The target is a putative translation initiation inhibitor of the YjgF family. Its site is a mostly helical surface bordered by loops, and the binder is a 90-residue minibinder that meets it with two helices and the loop between them.

Target sequence: MSTIQRIQTGPRMSKIVIHSGVVYLSGQTASGGEFASGNITEQTQAVLAKIDNLLAEAGSDKTRILSTTIYLKTMEDFATMNVAWESWINPEHTPARATVQALMASPDLRVEMSVVAACD

Starting binder sequence: DPLSEQEEGESDEEYDGRLQRNIRWLEYLYRKARAAIREYQRMKANGEGDLTPAQLESDIQDLENLLPLFKRRGQDARRALRENRRRMGR

The two are predicted to dock like this:
């Protein structure tokens, strides 16, 4: 029987959900940190650093990411976000990815990422 | 720098191939960063889009700060490639 493991659980959501060897991260933004009002490079790097930490906590890492959905406040940030993403991702282990425009919970937020990864 | 260091269990031939791919990847990132800078500069000059001139200039500055990082990592990878080839070719 597979169990559902939840890590960093709050009243509205868990940041990490694990089931059957799959890790589901809640949507990550720069919110609550130093760069919550930063430029797109700063916000993207902050989001990627949070993803690194959450994946490690789940026994995973960025080479085991299966799928990433990226939300941008404006598609004008697409090229610049990709510079930060491509400098961070392992080019031999790129995930499935989609990038779409969306309004976010706070007007200062320019990027959000939803990540699914494998774990043991 | 993991891009320029031989991995545990990696053969010299595998390392050579990975260094060459990493060098091409870093050159690509350098070009992409310059292209992103030019795109933002065009938006700033034309007054177009959702971003203010101050936001665009801040993003341009951080992209410009990445250029020497990509260049230095590329130089390190090229040095590692030359050293590994000397070791292999002797």
């Amino acid at each position: 029987m597979s169990t559902i493991q939840r890590i960093q659980t709050g009243p509205r959501m868990s940041k990490i959900v694990i089931h059957s060897g799959v890790v589901y991260l809640s949507g990550q933004t720069a919110s609550g940190g130093e760069f919550a009002s930063g430029n797109i490079t700063e916000q993207t790097q902050a989001v990627l650093a949070k993803i690194d930490n959450l994946l490690a906590e789940a026994g995973s890492d960025k080479t085991r990411i299966l799928s990433t959905t990226i939300y941008l406040k404006t598609m004008e940030d697409f090229a610049t976000m990709n510079v930060a993403w491509e400098s961070w991702i392992n080019p031999e282990h790129t995930p499935a990815r989609a990038t779409v425009q969306a309004l976010m919970a706070s007007p200062d937020l320019r990027v959000e990422m939803s990540v699914v990864a494998a774990c043991d | 720098d993991p891009l320029s260091e031989q991995e545990e269990g990696e053969s010299d031939e595998e390392y050579d191939g990975r260094l060459q791919r990493n060098i091409r990847w870093l050159e690509y990132l350098y070009r992409k960063a310059r292209a992103a800078i030019r795109e933002y500069q065009r938006m700033k000059a034309n007054g177009e889009g959702d971003l203010t001139p101050a936001q665009l200039e801040s993003d341009i500055q951080d992209l410009e700060n990445l250029l020497p990082l990509f260049k230095r990592r590329g130089q390190d990878a090229r040095r590692a490639l030359r050293e590994n080839r000397r070791r292999m070719g002797r």

On the target, Ala79, Thr80, Val83 and Ala84 form an uncharged patch, flanked by the acidic Glu76, Asp77, Glu86 and Glu92 and by Asn39, Thr41 and Arg110. All structures here are computed, so every effect on binding is a prediction rather than a measurement.

## Position 29

How would changing binder leucine 29 to tyrosine alter the interaction with the target? It is predicted to weaken it. Leu29, in the first helix, rests against target Glu86 and Ser87, whereas the mutant cannot be placed reliably. The larger ring may not fit, and leucine stays.

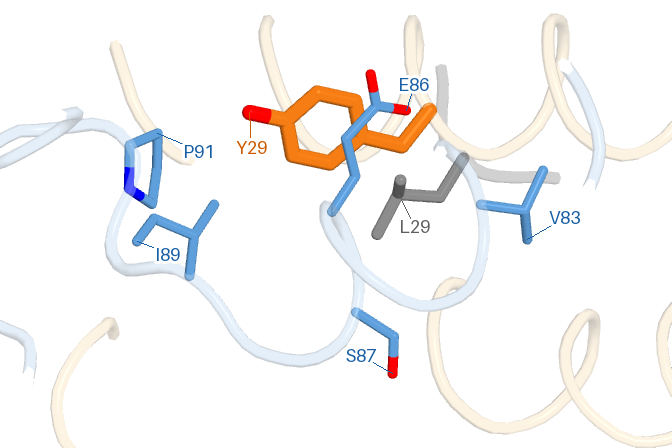
Leucine 29 to tyrosine, with the old side chain gray, the new one orange, and target residues including Val83, Glu86 and Ser87 blue. Dashes in these pictures mark polar contacts in a single prediction; the text follows the consensus of the predictions, so the two can differ.

## Positions 48, 51 and 63

What happens to binding with glutamate 48 to phenylalanine, leucine 51 to phenylalanine and leucine 63 to arginine? Predicted binding gets much weaker. The original loop residues only graze the target, while Leu63 in the second helix lies against target Thr80 and Val83. The mutant has no dependable pose. A charge on that patch is a plausible cause, though the substitutions are not separated.

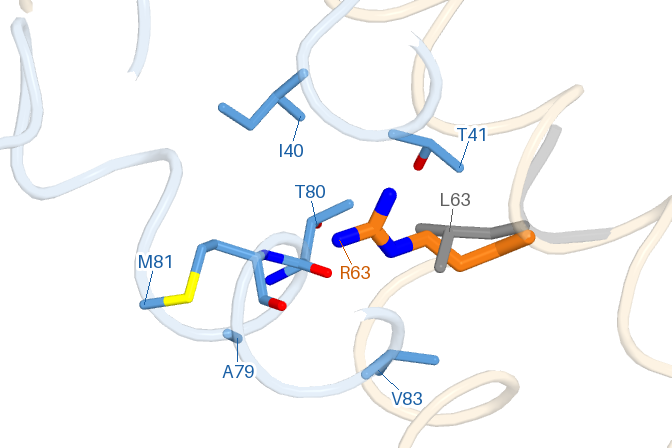
Leucine 63 to arginine, overlaid on the earlier design's pose, near target Thr41, Thr80 and Val83.

## Position 50

What happens to affinity when aspartate 50 to serine is introduced? Predicted affinity rises sharply. This loop position keeps its backbone hydrogen bond to target Glu76, and serine adds one from its side chain. A hydroxyl probably suits that acidic neighbour better than another negative charge. Binder Tyr28 also settles against target Glu86. This mutant becomes the best design so far.

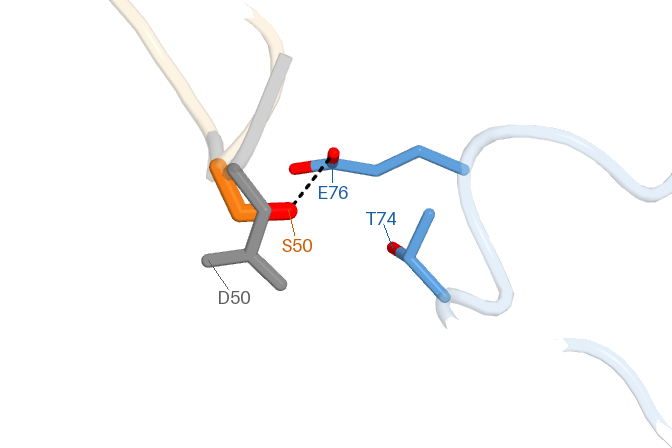
Aspartate 50 to serine beside target Thr74 and Glu76.

## Position 49

Is complex formation favoured or disfavoured by glycine 49 to lysine? Disfavoured, in the model. Either loop residue only brushes target Glu76, and binder Leu51 gains contact with target Thr74, so the contacts do not explain the loss. Gly49 stays.

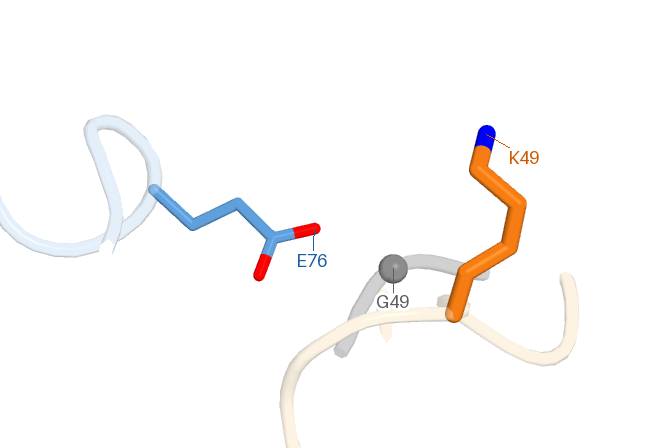
Glycine 49 to lysine near target Glu76.

## Positions 50, 59 and 66

Does a mutant with serine 50 to arginine, aspartate 59 to glutamine and leucine 66 to methionine bind more tightly than the best design so far? No, it is predicted to bind far less tightly. Its placement is uncertain, but it gives up the Ser50 hydroxyl that bonds to target Glu76 and the Asp59 charge that pairs with target Arg110. Either loss could matter, while Leu66 has only marginal contacts to lose.

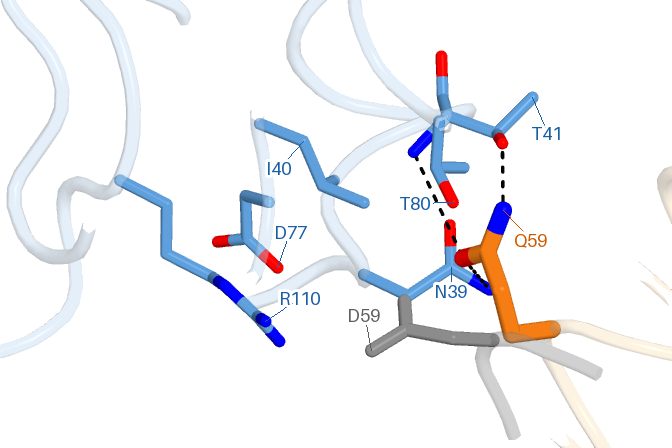
Aspartate 59 to glutamine among target Ile40, Asp77 and Arg110.

## Positions 21, 40 and 63

Is a mutant with arginine 21 to glycine, tyrosine 40 to tryptophan and leucine 63 to isoleucine likely to gain or lose affinity? It is expected to lose a great deal. Beforehand, Arg21 forms a salt bridge with target Glu92, Tyr40 hydrogen-bonds to target Asp77 and Thr80, and Leu63 covers the uncharged patch. No trustworthy pose emerges afterwards. Glycine may also loosen the first helix, but no single substitution can be blamed.

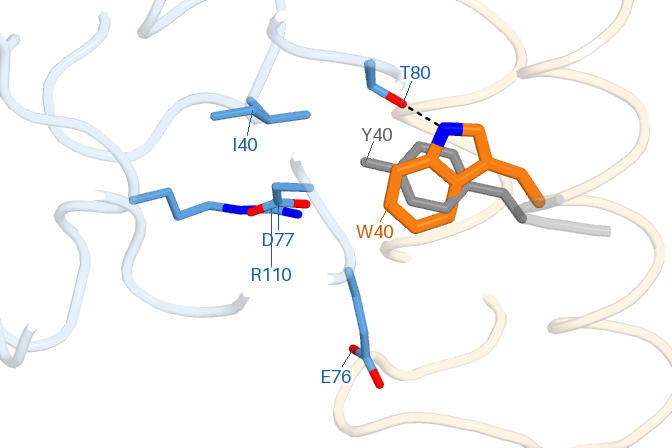
Tyrosine 40 to tryptophan near target Glu76, Asp77 and Thr80.

## Position 50 again

How would serine 50 to phenylalanine change the interaction? It would greatly weaken it, by prediction. The backbone hydrogen bond to target Glu76 survives, but the side-chain bond disappears. This supports the idea that a small hydrogen-bond donor suits the position, and Ser50 stays.

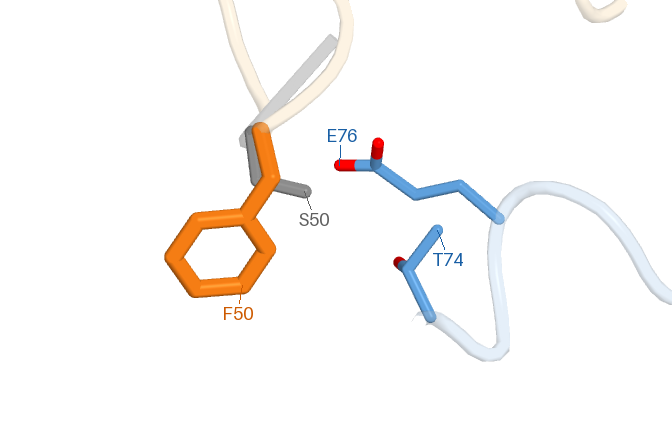
Serine 50 to phenylalanine beside target Thr74 and Glu76.

## Position 63

What happens to binding if we go with leucine 63 to threonine? Computed binding gets much weaker. Leucine's packing against target Thr80 and Val83 gives way to glancing contact with target Thr41 and Thr80. Binder Lys32 also replaces Tyr28 in packing against target Glu86. Threonine is probably too short and polar to cover the patch, so Leu63 stays.

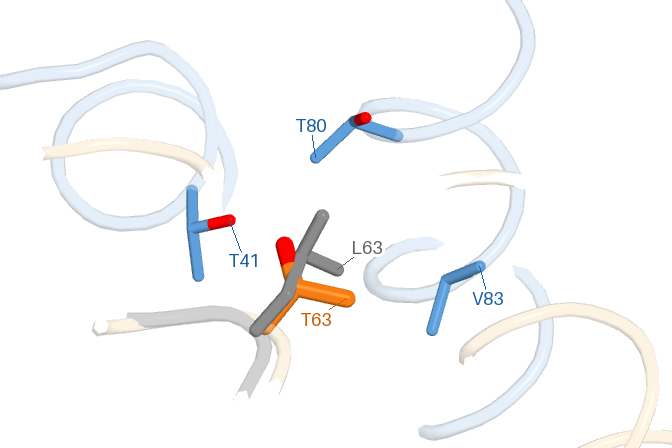
Leucine 63 to threonine facing target Thr41, Thr80 and Val83.

## Position 62

What does aspartate 62 to serine do to affinity? Modelled affinity rises substantially. Both residues, in the second helix, hydrogen-bond to target Asn39 and lean on target Thr41, but aspartate also holds a negative charge near target Glu42. Relief of that repulsion likely explains the gain, which comes although binder Ala36 loses its packing with target Ala79. Ser62 joins Ser50 in the best design so far.

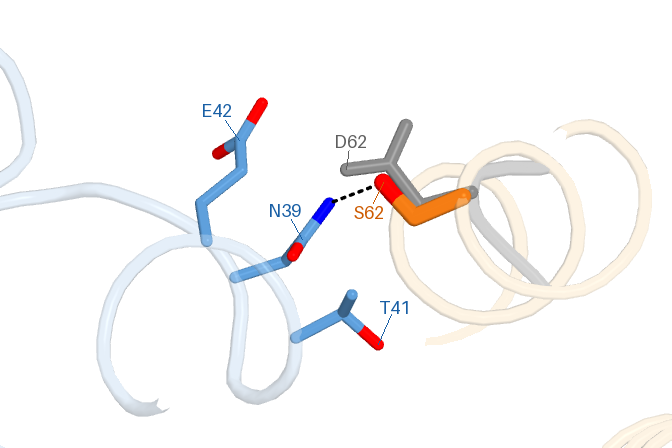
Aspartate 62 to serine beside target Asn39, Thr41 and Glu42.

## Position 32

Does lysine 32 to tryptophan favour or disfavour complex formation? It is predicted to disfavour it. Lys32, in the first helix, lightly touches target Val83 and Glu86, whereas tryptophan only skims Val83. The ring adds bulk without new packing, though such faint contacts leave the cause unclear. Lysine stays.

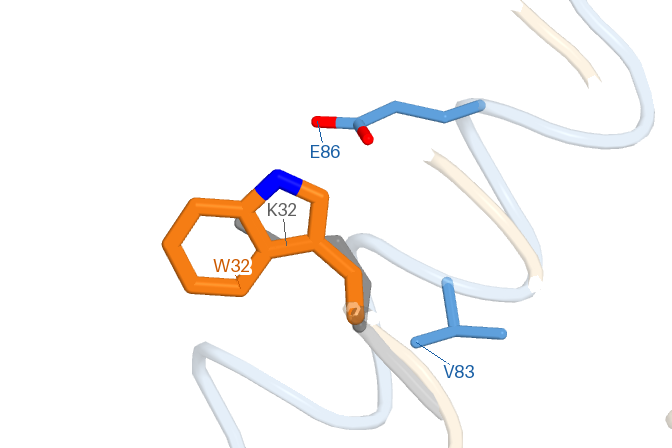
Lysine 32 to tryptophan near target Val83 and Glu86.

## Positions 32, 51 and 62

With lysine 32 to valine, leucine 51 to phenylalanine and serine 62 to arginine, does the binder hold on more tightly than the best design so far? No, far less tightly in the model. Val32 hardly reaches target Val83, while Phe51 turns light contacts into packing against target Thr74, Asp77 and Arg110. Arg62 lies along target Asn39, Thr41 and Glu42 but lacks serine's hydrogen bond to Asn39. That loss may contribute, and the added contact does not rescue the mutant.

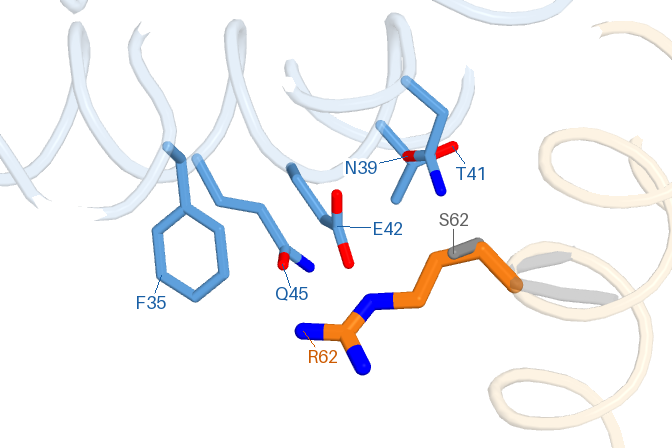
Serine 62 to arginine among target Asn39, Thr41 and Glu42.

## Positions 22, 40 and 66

Should we expect a gain or loss of affinity from asparagine 22 to tyrosine, tyrosine 40 to valine and leucine 66 to tyrosine? A gain is predicted. Tyr22 just reaches target Pro91, where asparagine has no steady contact, and Val40 gives up the hydrogen bonds to target Asp77 and Thr80. In the second helix, Tyr66 replaces faint contacts with packing across target Thr41, Val83, Ala84 and Ser87 and a hydrogen bond to target Gln45.

Elsewhere, binder Arg18, Lys32 and Ala36 gain packing, while Trp25 and Tyr28 lose hydrogen bonds to target Glu86 and Leu29 leaves target Ser87. No substitution can take the credit alone, and all three are carried forward.

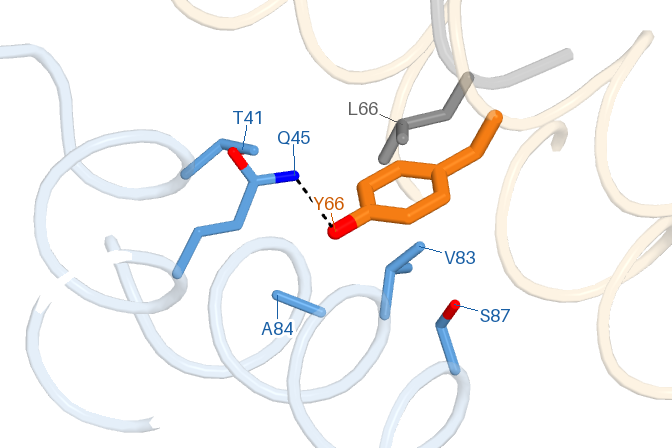
Leucine 66 to tyrosine with target Thr41, Gln45, Val83, Ala84 and Ser87.

## Positions 63, 70 and 73

How would leucine 63 to aspartate, phenylalanine 70 to arginine and arginine 73 to lysine change the interaction? They are predicted to weaken it severely. Asp63 hydrogen-bonds to target Thr80 but no longer covers Val83. Arg70 trades packing against target Val83 and Ser87 for a bond to the Val83 backbone, and Lys73 loses arginine's bonds to target Ser87. Binder Arg18 and Lys32 lose contacts too. Replacing the second helix's nonpolar cover with charges probably costs more than the new bonds return.

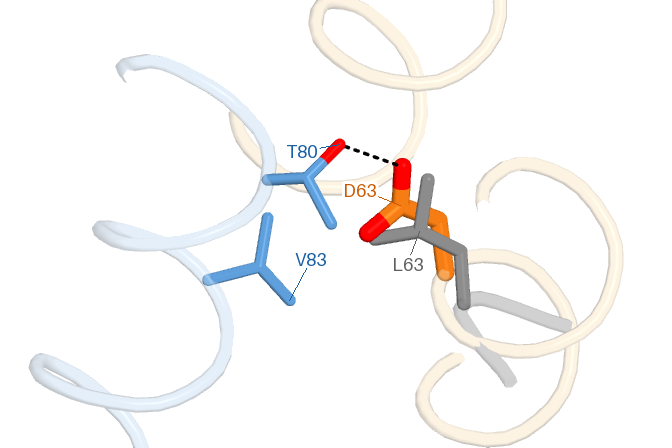
Leucine 63 to aspartate facing target Thr80 and Val83.

## Position 32 again

What happens to binding with lysine 32 to threonine? Predicted binding is roughly unchanged. In the best design so far, Lys32 lies against target Glu86 and forms a salt bridge with it, whereas threonine only grazes target Val83 and Glu86. The bridge therefore seems to add little, as is common for charge pairs open to water. Lys32 is retained.

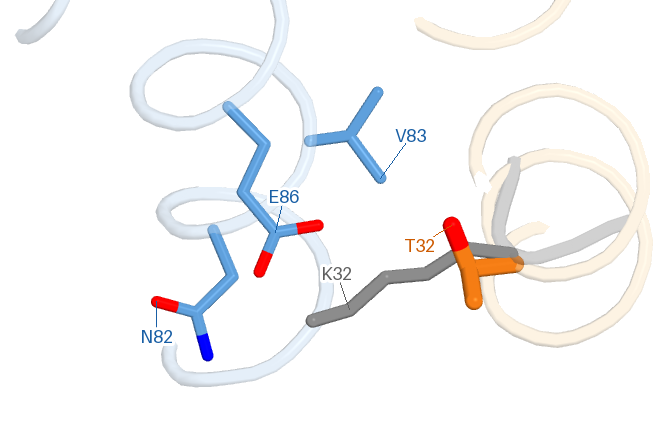
Lysine 32 to threonine near target Asn82, Val83 and Glu86.

## Positions 3, 28 and 32

Is the complex favoured or disfavoured by leucine 3 to glutamate, tyrosine 28 to asparagine and lysine 32 to leucine? Disfavoured, as computed. Position 3, in a loop, loses its light touch on target Asn90 and Pro91, and position 28 stays marginal. Leu32 sits against target Val83 and Glu86 without the salt bridge. Binder Trp25 shifts from target Glu86 to Ser87, which Leu29 also gains, while binder Arg18 and Tyr66 lose some packing. The cause cannot be singled out, and none of these substitutions is kept.

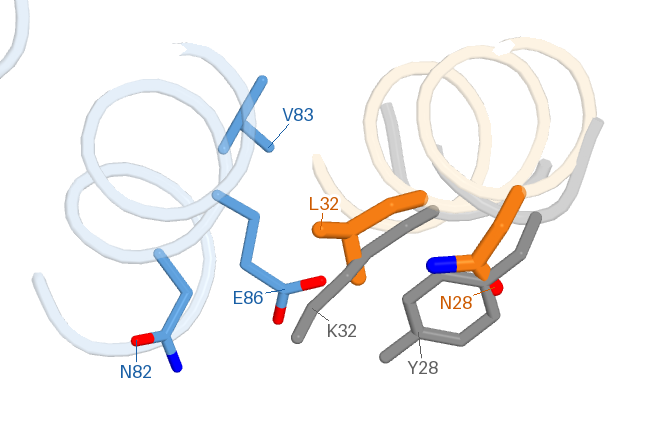
Lysine 32 to leucine and tyrosine 28 to asparagine near target Asn82, Val83 and Glu86.

## Position 66

Is the tyrosine 66 to alanine mutant likely to gain or lose affinity? Likely neither, as predicted affinity holds about steady. Alanine loses all of tyrosine's packing and its hydrogen bond to target Gln45, while binder Leu29 and Leu51 pick up target Ser87 and Thr74, respectively. These may compensate, or Tyr66 may contribute less than its contacts suggest. With no improvement, tyrosine stays.

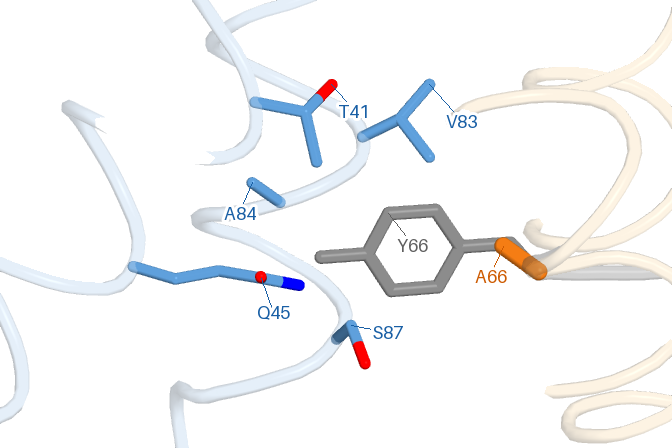
Tyrosine 66 to alanine with target Thr41, Gln45, Val83, Ala84 and Ser87.

## What the target wants

The best design overall carries asparagine 22 to tyrosine, tyrosine 40 to valine, aspartate 50 to serine, aspartate 62 to serine and leucine 66 to tyrosine. It is predicted to bind far better than the start, with a confidently modelled interface.

Its sequence: DPLSEQEEGESDEEYDGRLQRYIRWLEYLYRKARAAIREVQRMKANGEGSLTPAQLESDIQSLENYLPLFKRRGQDARRALRENRRRMGR

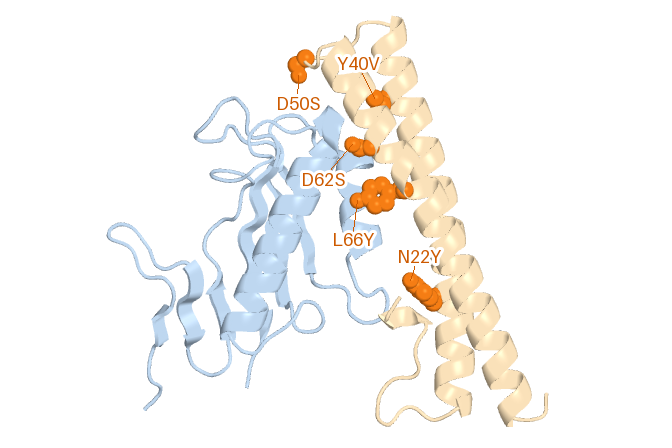
The whole final complex, with the target pale blue, the binder pale orange and the side chains that differ from the start as orange spheres.

The predictions most clearly favour small, neutral hydrogen-bonding side chains at binder positions 50 and 62, facing target Glu76 and Asn39, and leucine at 63 over target Thr80 and Val83. They also prefer leucine to tyrosine at 29 and glycine to lysine at 49. Binder Phe70 on target Val83, Arg73 on target Ser87, and the salt bridges from Arg21 and Asp59 to target Glu92 and Arg110 look worth keeping, though they are changed only in combinations. Binder positions 32 and 66 tolerate threonine and alanine, respectively.

The predictions argue against acidic side chains beside target Glu76 and Glu42, large rings at binder positions 29, 32 and 50, and polar or charged replacements for Leu63.